Fitting a minibinder to an epimerase family protein

A patch of greasy side chains, an open strand edge and a rim of charges each ask something different of a binder. It must shield nonpolar surface from water, offer backbone hydrogen bonds and accommodate charged groups, all from one small fold. Such a site is found on our target, an NAD-dependent epimerase/dehydratase family protein from Thermoprotei.

Target sequence: MWAKQSKAYVGVIIEFIKRVSRGEPLIIFGDGNQTRDFVYVDDVVKAMINALRNEKAYGIYNIGSGKATTINELAMAILKIMNREDLKPIHMPPRPGDIKHSVADISKARKELGYNPTTTIEKGIKDIINKLYR

Starting minibinder, 70 residues: DDDEFLAPDAYAPFPSSGTLTLVVKPGEVEIYYGGERAEVEIKDDEIDEDELKRIVRRALRELMRKVFSQ

Predicted structure:
Amino acid sequence: MWAKQSKAYVGVIIEFIKRVSRGEPLIIFGDGNQTRDFVYVDDVVKAMINALRNEKAYGIYNIGSGKATTINELAMAILKIMNREDLKPIHMPPRPGDIKHSVADISKARKELGYNPTTTIEKGIKDIINKLYR
Amino acid sequence: DDDEFLAPDAYAPFPSSGTLTLVVKPGEVEIYYGGERAEVEIKDDEIDEDELKRIVRRALRELMRKVFSQ
Repeated sequence: MWAKQSKAYVGVIIEFIKRVSRGEPLIIFGDGNQTRDFVYVDDVVKAMINALRNEKAYGIYNIGSGKATTINELAMAILKIMNREDLKPIHMPPRPGDIKHSVADISKARKELGYNPTTTIEKGIKDIINKLYR
Repeated sequence: DDDEFLAPDAYAPFPSSGTLTLVVKPGEVEIYYGGERAEVEIKDDEIDEDELKRIVRRALRELMRKVFSQ
């Protein structure tokens, strides 16, 4: 049971985009007020390059956007970008074990690696849509 | 190939409690999520950035499948 619920959050941005493109309502587990930290791969790559080029960098660094985004905010951003605000999301019962609040503390990476994630979730969503459809 | 069209964003930790982290040593960087290591290790800072993006996107996608298919 739990394994299938785990897959609901892997690729949630891609899953939402695909559902909207098919005219299907987004499915949100719980009230949608749970938060996640969505980091774009380009910013992760920048962090890796900065770490490789800093001879003094050593240790373990949390990497993320450092911003909390609710699942509701994610859903609305995707619907707005794809011009499908007419598709009302469906809420399903919350999944057991869902983390309420999850945001990376990136202060060490900012300070020691010069890590500065610049990709907003909206820009990242637009970039993904362009790669999927044009 | 590499399906860059479907390369996912790196995501915040899933309910199984994990974070995306870099483990950094001199000249070497590894990526972890929830205690699992991506099948990528970057050691040479002469790597072309576009090639690195492709490699990292593929490795992160595979890592997420591994972590969340269990």

All structures and binding effects here are computed, and would need confirming by experiment. Each variant makes swaps in the working design, meaning the best binder so far, and is compared with it.

Binder Leu20, in a loop, rests against target Val44 and Ile63 and shares a backbone hydrogen bond with the latter. Does L20I strengthen binding?

Prediction: No, binding stays about the same. Isoleucine keeps these contacts while the pose shifts, suggesting that either branching pattern fits. Leu20 stays.

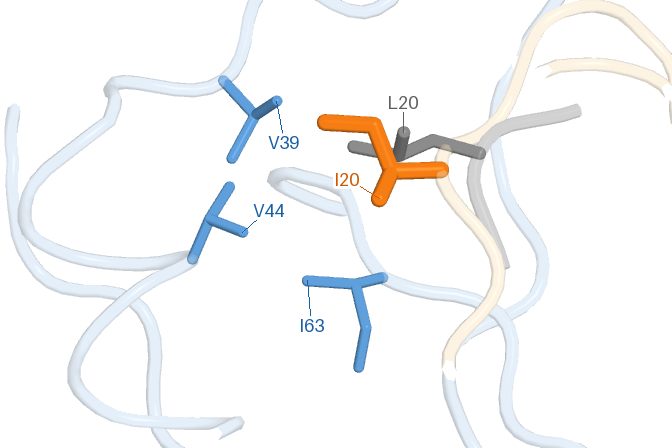
L20I beside target Val39, Val44 and Ile63, with the old side chain gray, the new one orange and target residues blue. Dashes in these pictures mark polar contacts in a single prediction; the discussion ignores those that don't recur across predictions.

Binder Ala12 lies in a loop with no lasting target contact. Should the A12V variant bind worse than the working design?

Prediction: No, about the same. In a shifted pose, valine only grazes target Asp37 and Val39, probably burying too little surface to matter. The swap is dropped.

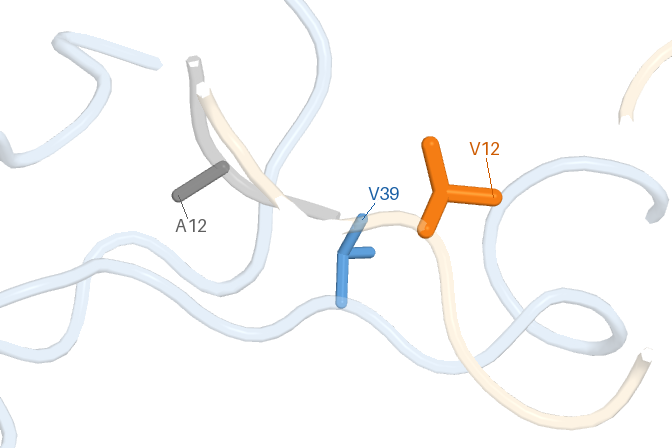
A12V near target Val39, with the old binder laid onto the new pose.

The binder's loop residue Phe14 leans on target Ser6. Does F14S strengthen, weaken or preserve binding?

Prediction: Preserves it, by this estimate. The pose moves and serine finds no regular partner, so the ring's contact seems dispensable. The working design is unchanged.

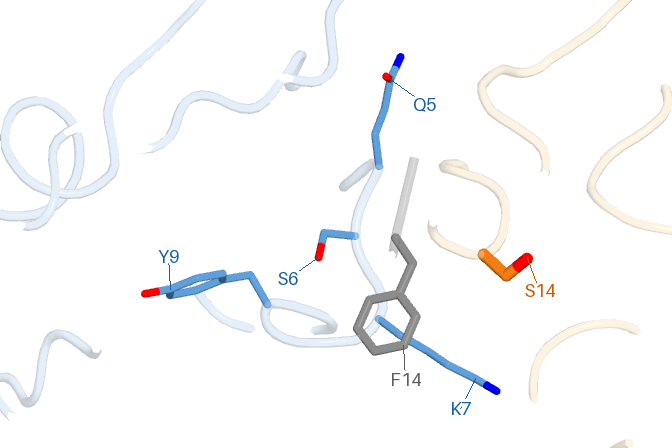
F14S with target Gln5, Ser6, Lys7 and Tyr9.

Binder Leu6, in the opening loop, has no consistent partner on the target. Is binding impaired by L6V?

Prediction: No, it is preserved. The pose shifts, but valine also stays unengaged, so there is probably little to lose by shortening the side chain. Leu6 remains.

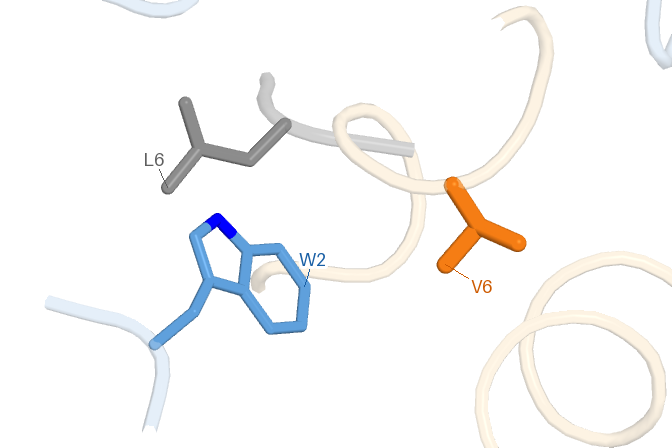
L6V near target Trp2, with the old binder laid onto the new pose.

Val23, on the binder's first strand, brushes target Gly59 and Ile60. Gain, loss or no change from V23K?

Prediction: No change. Lysine makes the same faint contacts in a shifted pose, perhaps leaving its charge in water. It is not adopted.

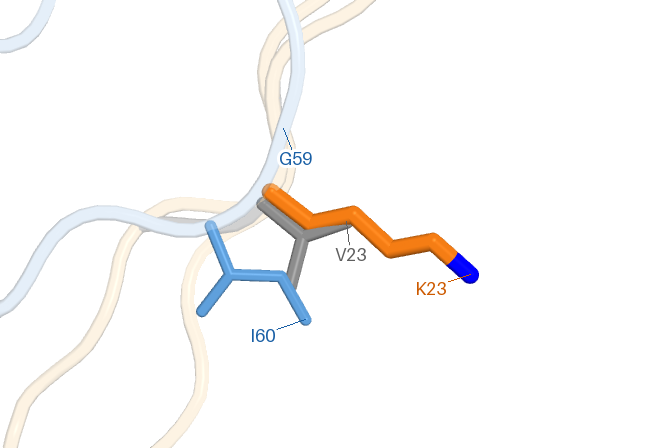
V23K beside target Gly59 and Ile60.

Back in the binder's loop, Phe14 still lies against target Ser6. Does F14D strengthen binding?

Prediction: Yes, it strengthens binding. Aspartate has no stable target contact, but the binder resettles, bringing its Val40 against target Leu52 and its Leu60 against target Val44, while its Thr21 loses contacts. Since serine brings no gain, removing the ring is not explanation enough; the charge may favor the new pose indirectly. F14D is carried forward.

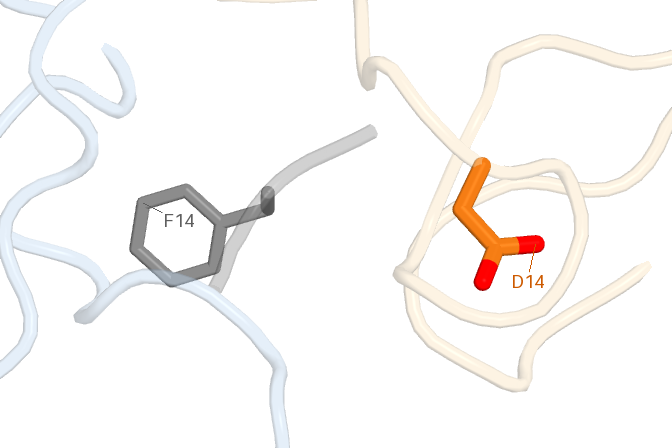
F14D, with the old binder laid onto the new pose and no target residue close enough to draw.

Binder Tyr32, on the second strand, has no regular target contact, while the binder's loop residue Ile42 meets target Leu52. Should Y32R/I42M bind worse than the working design?

Prediction: No, it should bind better. Met42 reaches both Leu52 and Arg53 of the target, while Arg32 stays free. The pose shifts, and binder Phe5 gains contacts with target Phe38, Val39 and Ile121. The longer, flexible methionine may suit this helix end, but neither swap is tested alone. Both join the working design.

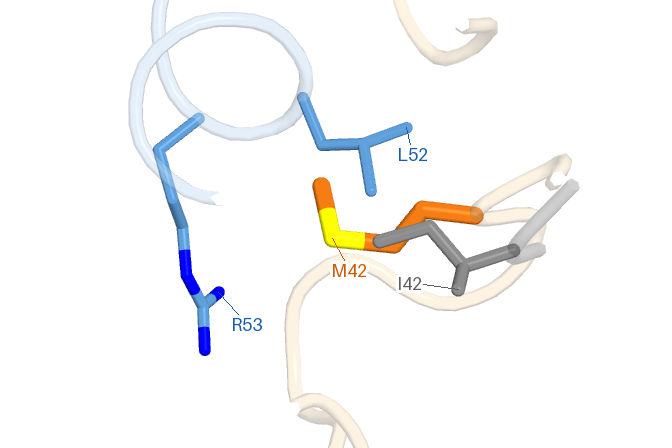
I42M beside target Leu52 and Arg53.

The binder's loop residue Glu4 shares a backbone hydrogen bond with target Val41, and its first-strand Lys25 skims target Ala57 and Tyr58. Does E4R/K25R strengthen, weaken or preserve binding?

Prediction: Preserves it, by this estimate. Arg4 keeps the backbone bond and adds nonpolar contacts, a hydrogen bond to target Tyr40 and a salt bridge to target Asp42. Arg25 settles against target Tyr58. Repulsion between Arg4 and target Lys131 may offset these additions. Neither swap is kept.

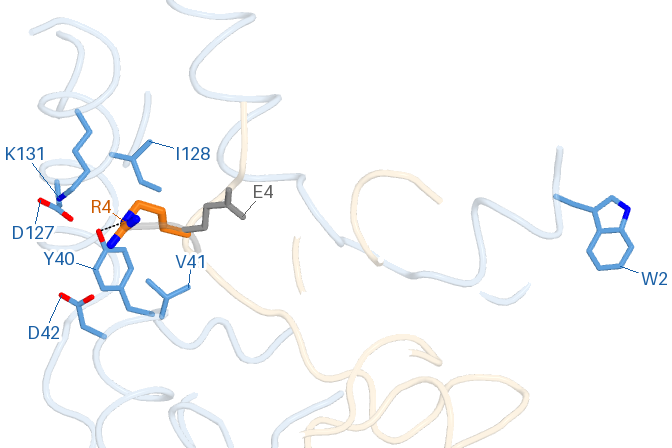
E4R among target residues including Tyr40, Val41, Asp42 and Lys131.

Phe68, near the end of the binder's helix, touches target Tyr9. Is binding impaired by F68L?

Prediction: No, it is preserved. Leucine meets target Val10 instead, and binder Tyr11 takes over at Tyr9, possibly compensating, although binder Phe5 loses some contacts. Phe68 stays.

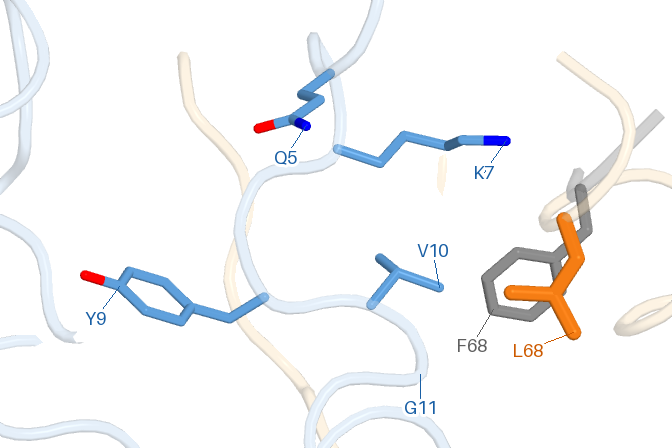
F68L near target Tyr9, Val10 and Gly11.

In the working design, the binder's loop residue Tyr11 has no persistent target contact. Gain, loss or no change from Y11L?

Prediction: No change. Leucine just reaches target Asp37 and Val39, probably too lightly to contribute. The swap is set aside.

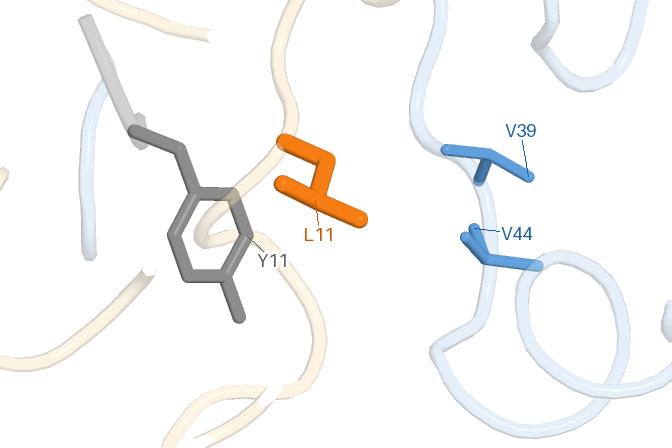
Y11L near target Val39 and Val44, with the old binder laid onto the new pose.

Binder Leu20 still covers target Val44 and Ile63, while Arg65 on the binder's helix has no regular partner. Does L20I/R65K strengthen binding?

Prediction: No, binding stays about the same. Ile20 keeps its contact and backbone bond with Ile63 but leaves Val44, and Lys65 stays unengaged. Both swaps conserve side-chain character, which may explain the tie. Neither is retained.

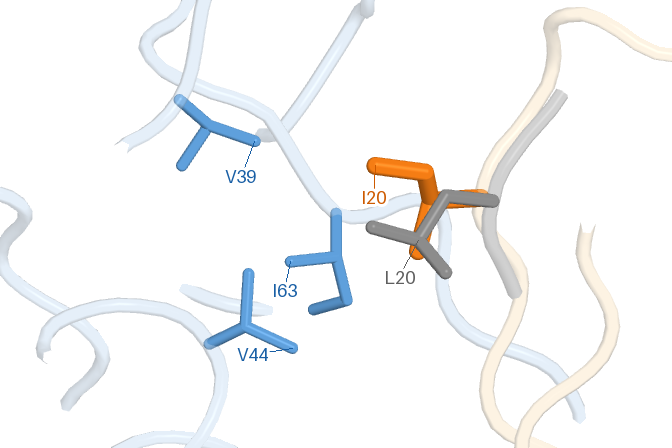
L20I with target Val39, Val44 and Ile63.

On the binder's helix, Val56 presses against target Val45 and Met48, and Leu60 against target Val41 and Val44. Should V56S/L60Q bind worse than the working design?

Prediction: Yes, worse. Ser56 retains only Met48, and Gln60 only Val41. The pose shifts, adding some contacts elsewhere but costing binder Phe5 several. Polar groups probably shed water against this greasy helix without earning hydrogen bonds in return, though each swap's share is unknown. Both are rejected.

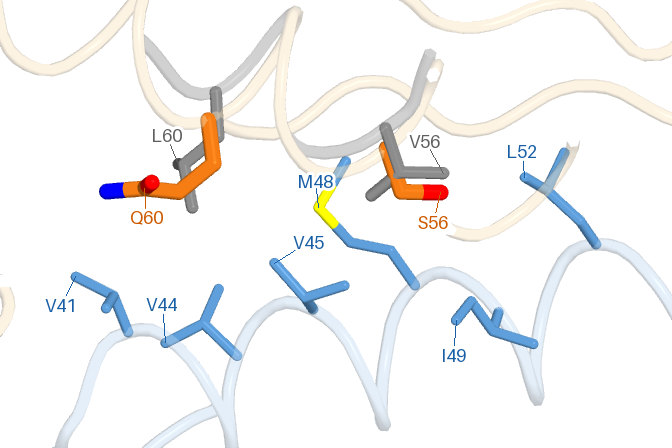
V56S/L60Q facing target Val41, Val44, Val45 and Met48.

The binder's loop residue Pro15 touches target Ile99. Its first-strand Val24 nestles among target Ala51, Ala57 and Tyr61, with a backbone hydrogen bond to target Gly59. Does P15K/V24L strengthen, weaken or preserve binding?

Prediction: Weakens it, by this estimate. Lys15 loses Ile99, while Leu24 keeps valine's contacts and adds target Tyr58 and Leu113. Removing proline may loosen the loop, or leucine may crowd its pocket; this variant cannot separate the two. Pro15 and Val24 stay.

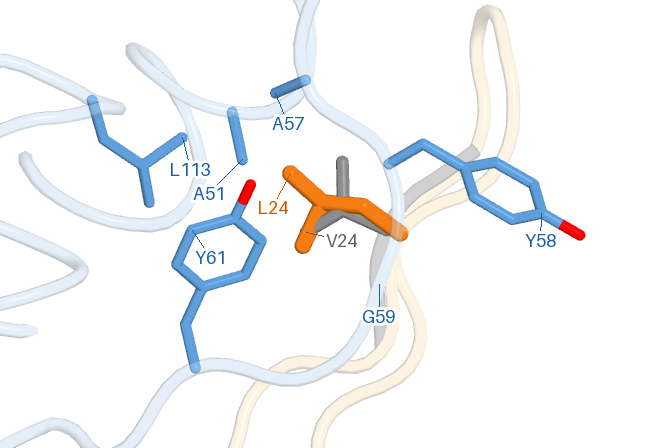
V24L among target Ala51, Ala57, Tyr58, Gly59, Tyr61 and Leu113.

In the binder's opening loop, Glu4 bonds to the backbone of target Val41, and Ala7 rests on target Phe38. Is binding impaired by E4R/A7E?

Prediction: No, it is preserved. Both contacts survive. Arg4 adds target Ile14, while Glu7 touches target Gly11 and hydrogen-bonds to the backbone of target Val12 and Ile13. The cost of taking glutamate out of water may cancel those bonds. The pair is dropped.

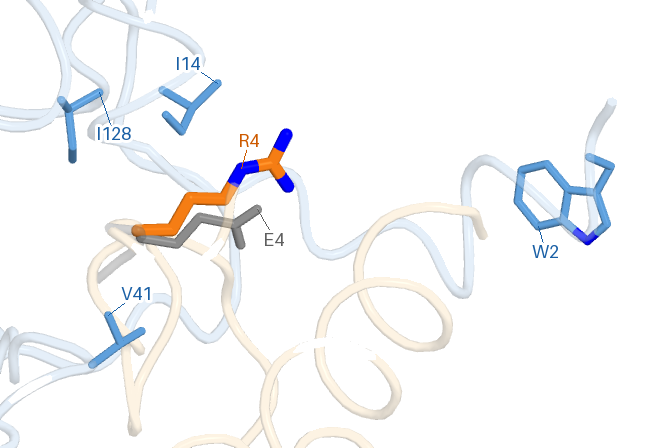
E4R with target Trp2, Ile14, Val41 and Ile128.

Binder Asp9, in the same loop, lightly touches target Tyr9 and Arg36. Gain, loss or no change from D9H?

Prediction: No change. Histidine grazes target Phe38 in a shifted pose, binder Tyr11 meets target Ile71, and binder Phe5 loses some contacts. These exchanges do not clearly explain the tie. Asp9 remains.

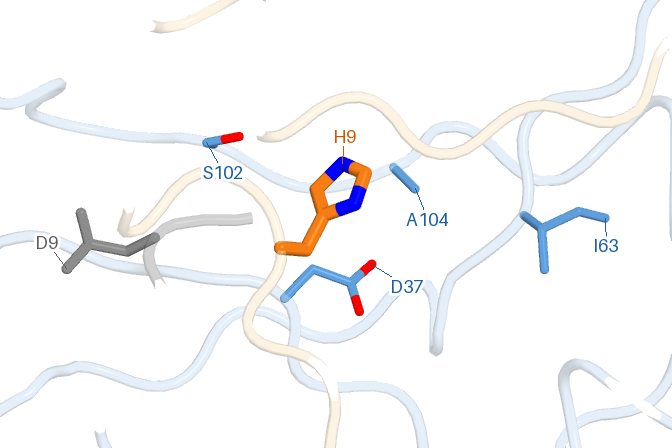
D9H near target Asp37, Ile63, Ser102 and Ala104, with the old binder laid onto the new pose.

Binder Leu20 meets target Val44 and Ile63 from its loop, and binder Leu60 meets target Val41 and Val44 from the helix. Does L20I/L60V strengthen binding?

Prediction: No, binding stays about the same. Both leave Val44, but Ile20 holds on to Ile63, and Val60 touches target Val41, Val45 and Met48. The patch seems to accept rearranged nonpolar cover. Both leucines stay.

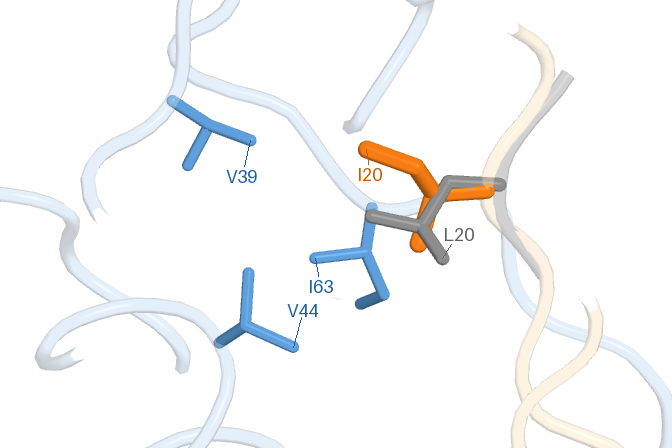
L20I alongside target Val39, Val44 and Ile63.

The binder's loop residue Asp3 hydrogen-bonds to target Tyr40, touches target Lys131 and sits near the like charge of target Asp42. Binder Val24 occupies its pocket of target Ala51, Ala57 and Tyr61. Should D3Y/V24E bind worse than the working design?

Prediction: Yes, worse. Tyr3 trades aspartate's partners for target Val10. Glu24 loses the pocket and the backbone bond to target Gly59, merely brushing target Tyr58. A charge probably suits that nonpolar pocket poorly, though losing Asp3 may also contribute. Both swaps are discarded.

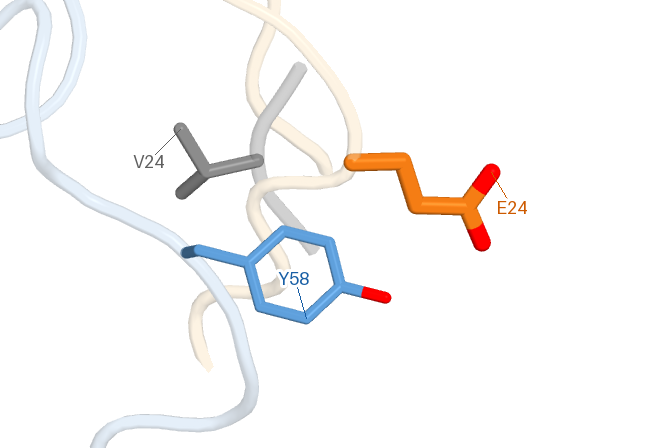
V24E near target Tyr58, with the old binder laid onto the new pose.

Binder Glu4 holds target Val41 through its backbone, and the binder's helical Arg65 has no lasting target contact. Does E4Q/R65Q strengthen, weaken or preserve binding?

Prediction: Preserves it, by this estimate. Gln4 keeps the backbone bond and touches target Ile14, while Gln65 stays free. Neither charge appears essential. The working design is unchanged.

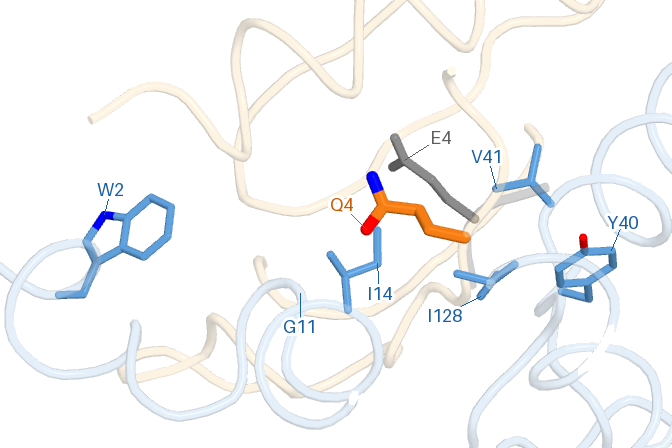
E4Q among target residues including Ile14, Tyr40 and Val41.

Binder Glu4 bonds to target Val41, and binder Ile47, in another loop, makes a hydrogen bond from its backbone to target Arg53. Is binding impaired by E4K/I47L?

Prediction: No, it is preserved. Leu47 keeps its bond. Lys4 loses the Val41 bond but touches target Ile14, perhaps in compensation. Neither swap is adopted.

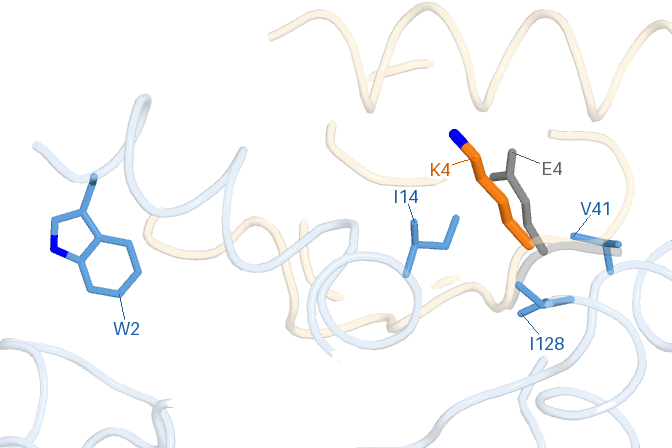
E4K with target Trp2, Ile14, Val41 and Ile128.

The best design overall carries F14D/Y32R/I42M. It is predicted to bind far better than the starting design, and its interface is modelled with confidence.

Final sequence: DDDEFLAPDAYAPDPSSGTLTLVVKPGEVEIRYGGERAEVEMKDDEIDEDELKRIVRRALRELMRKVFSQ

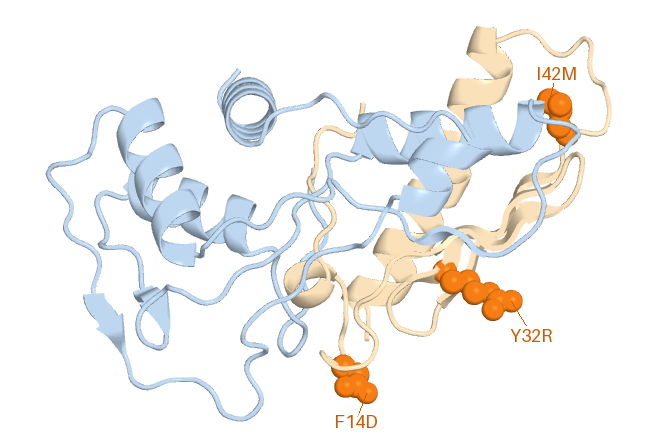
The final complex, target pale blue and binder pale orange, with the side chains changed by F14D/Y32R/I42M as orange spheres.

The predictions favor nonpolar cover for the target helix running from Val41 to Leu52. Binder Leu20, Leu22, Val29, Ile31, Val40, Leu52, Val56 and Leu60 supply it. Binder positions 20, 22 and 24 also pair their backbones with target Ile63, Tyr61 and Gly59, with a compact valine fitting the pocket at position 24. In the opening loop, binder Phe5 lays its ring among target Ile13, Phe38, Ile121 and Ile128, although some of its contacts can go without a predicted penalty.

At the rim, binder Glu49 and Arg57 form salt bridges with target Arg53 and Asp42. The predictions also favor aspartate at binder position 14, apparently indirectly, and Met42 together with Arg32. Binder positions 4, 23 and 65 tolerate varied side chains, and extra polar contacts around the opening loop bring no computed gain. The changes to avoid, each seen only as a pair, are polar residues at binder positions 56 and 60, a larger residue at 24 with the loss of Pro15, and a charge at 24 with the loss of Asp3.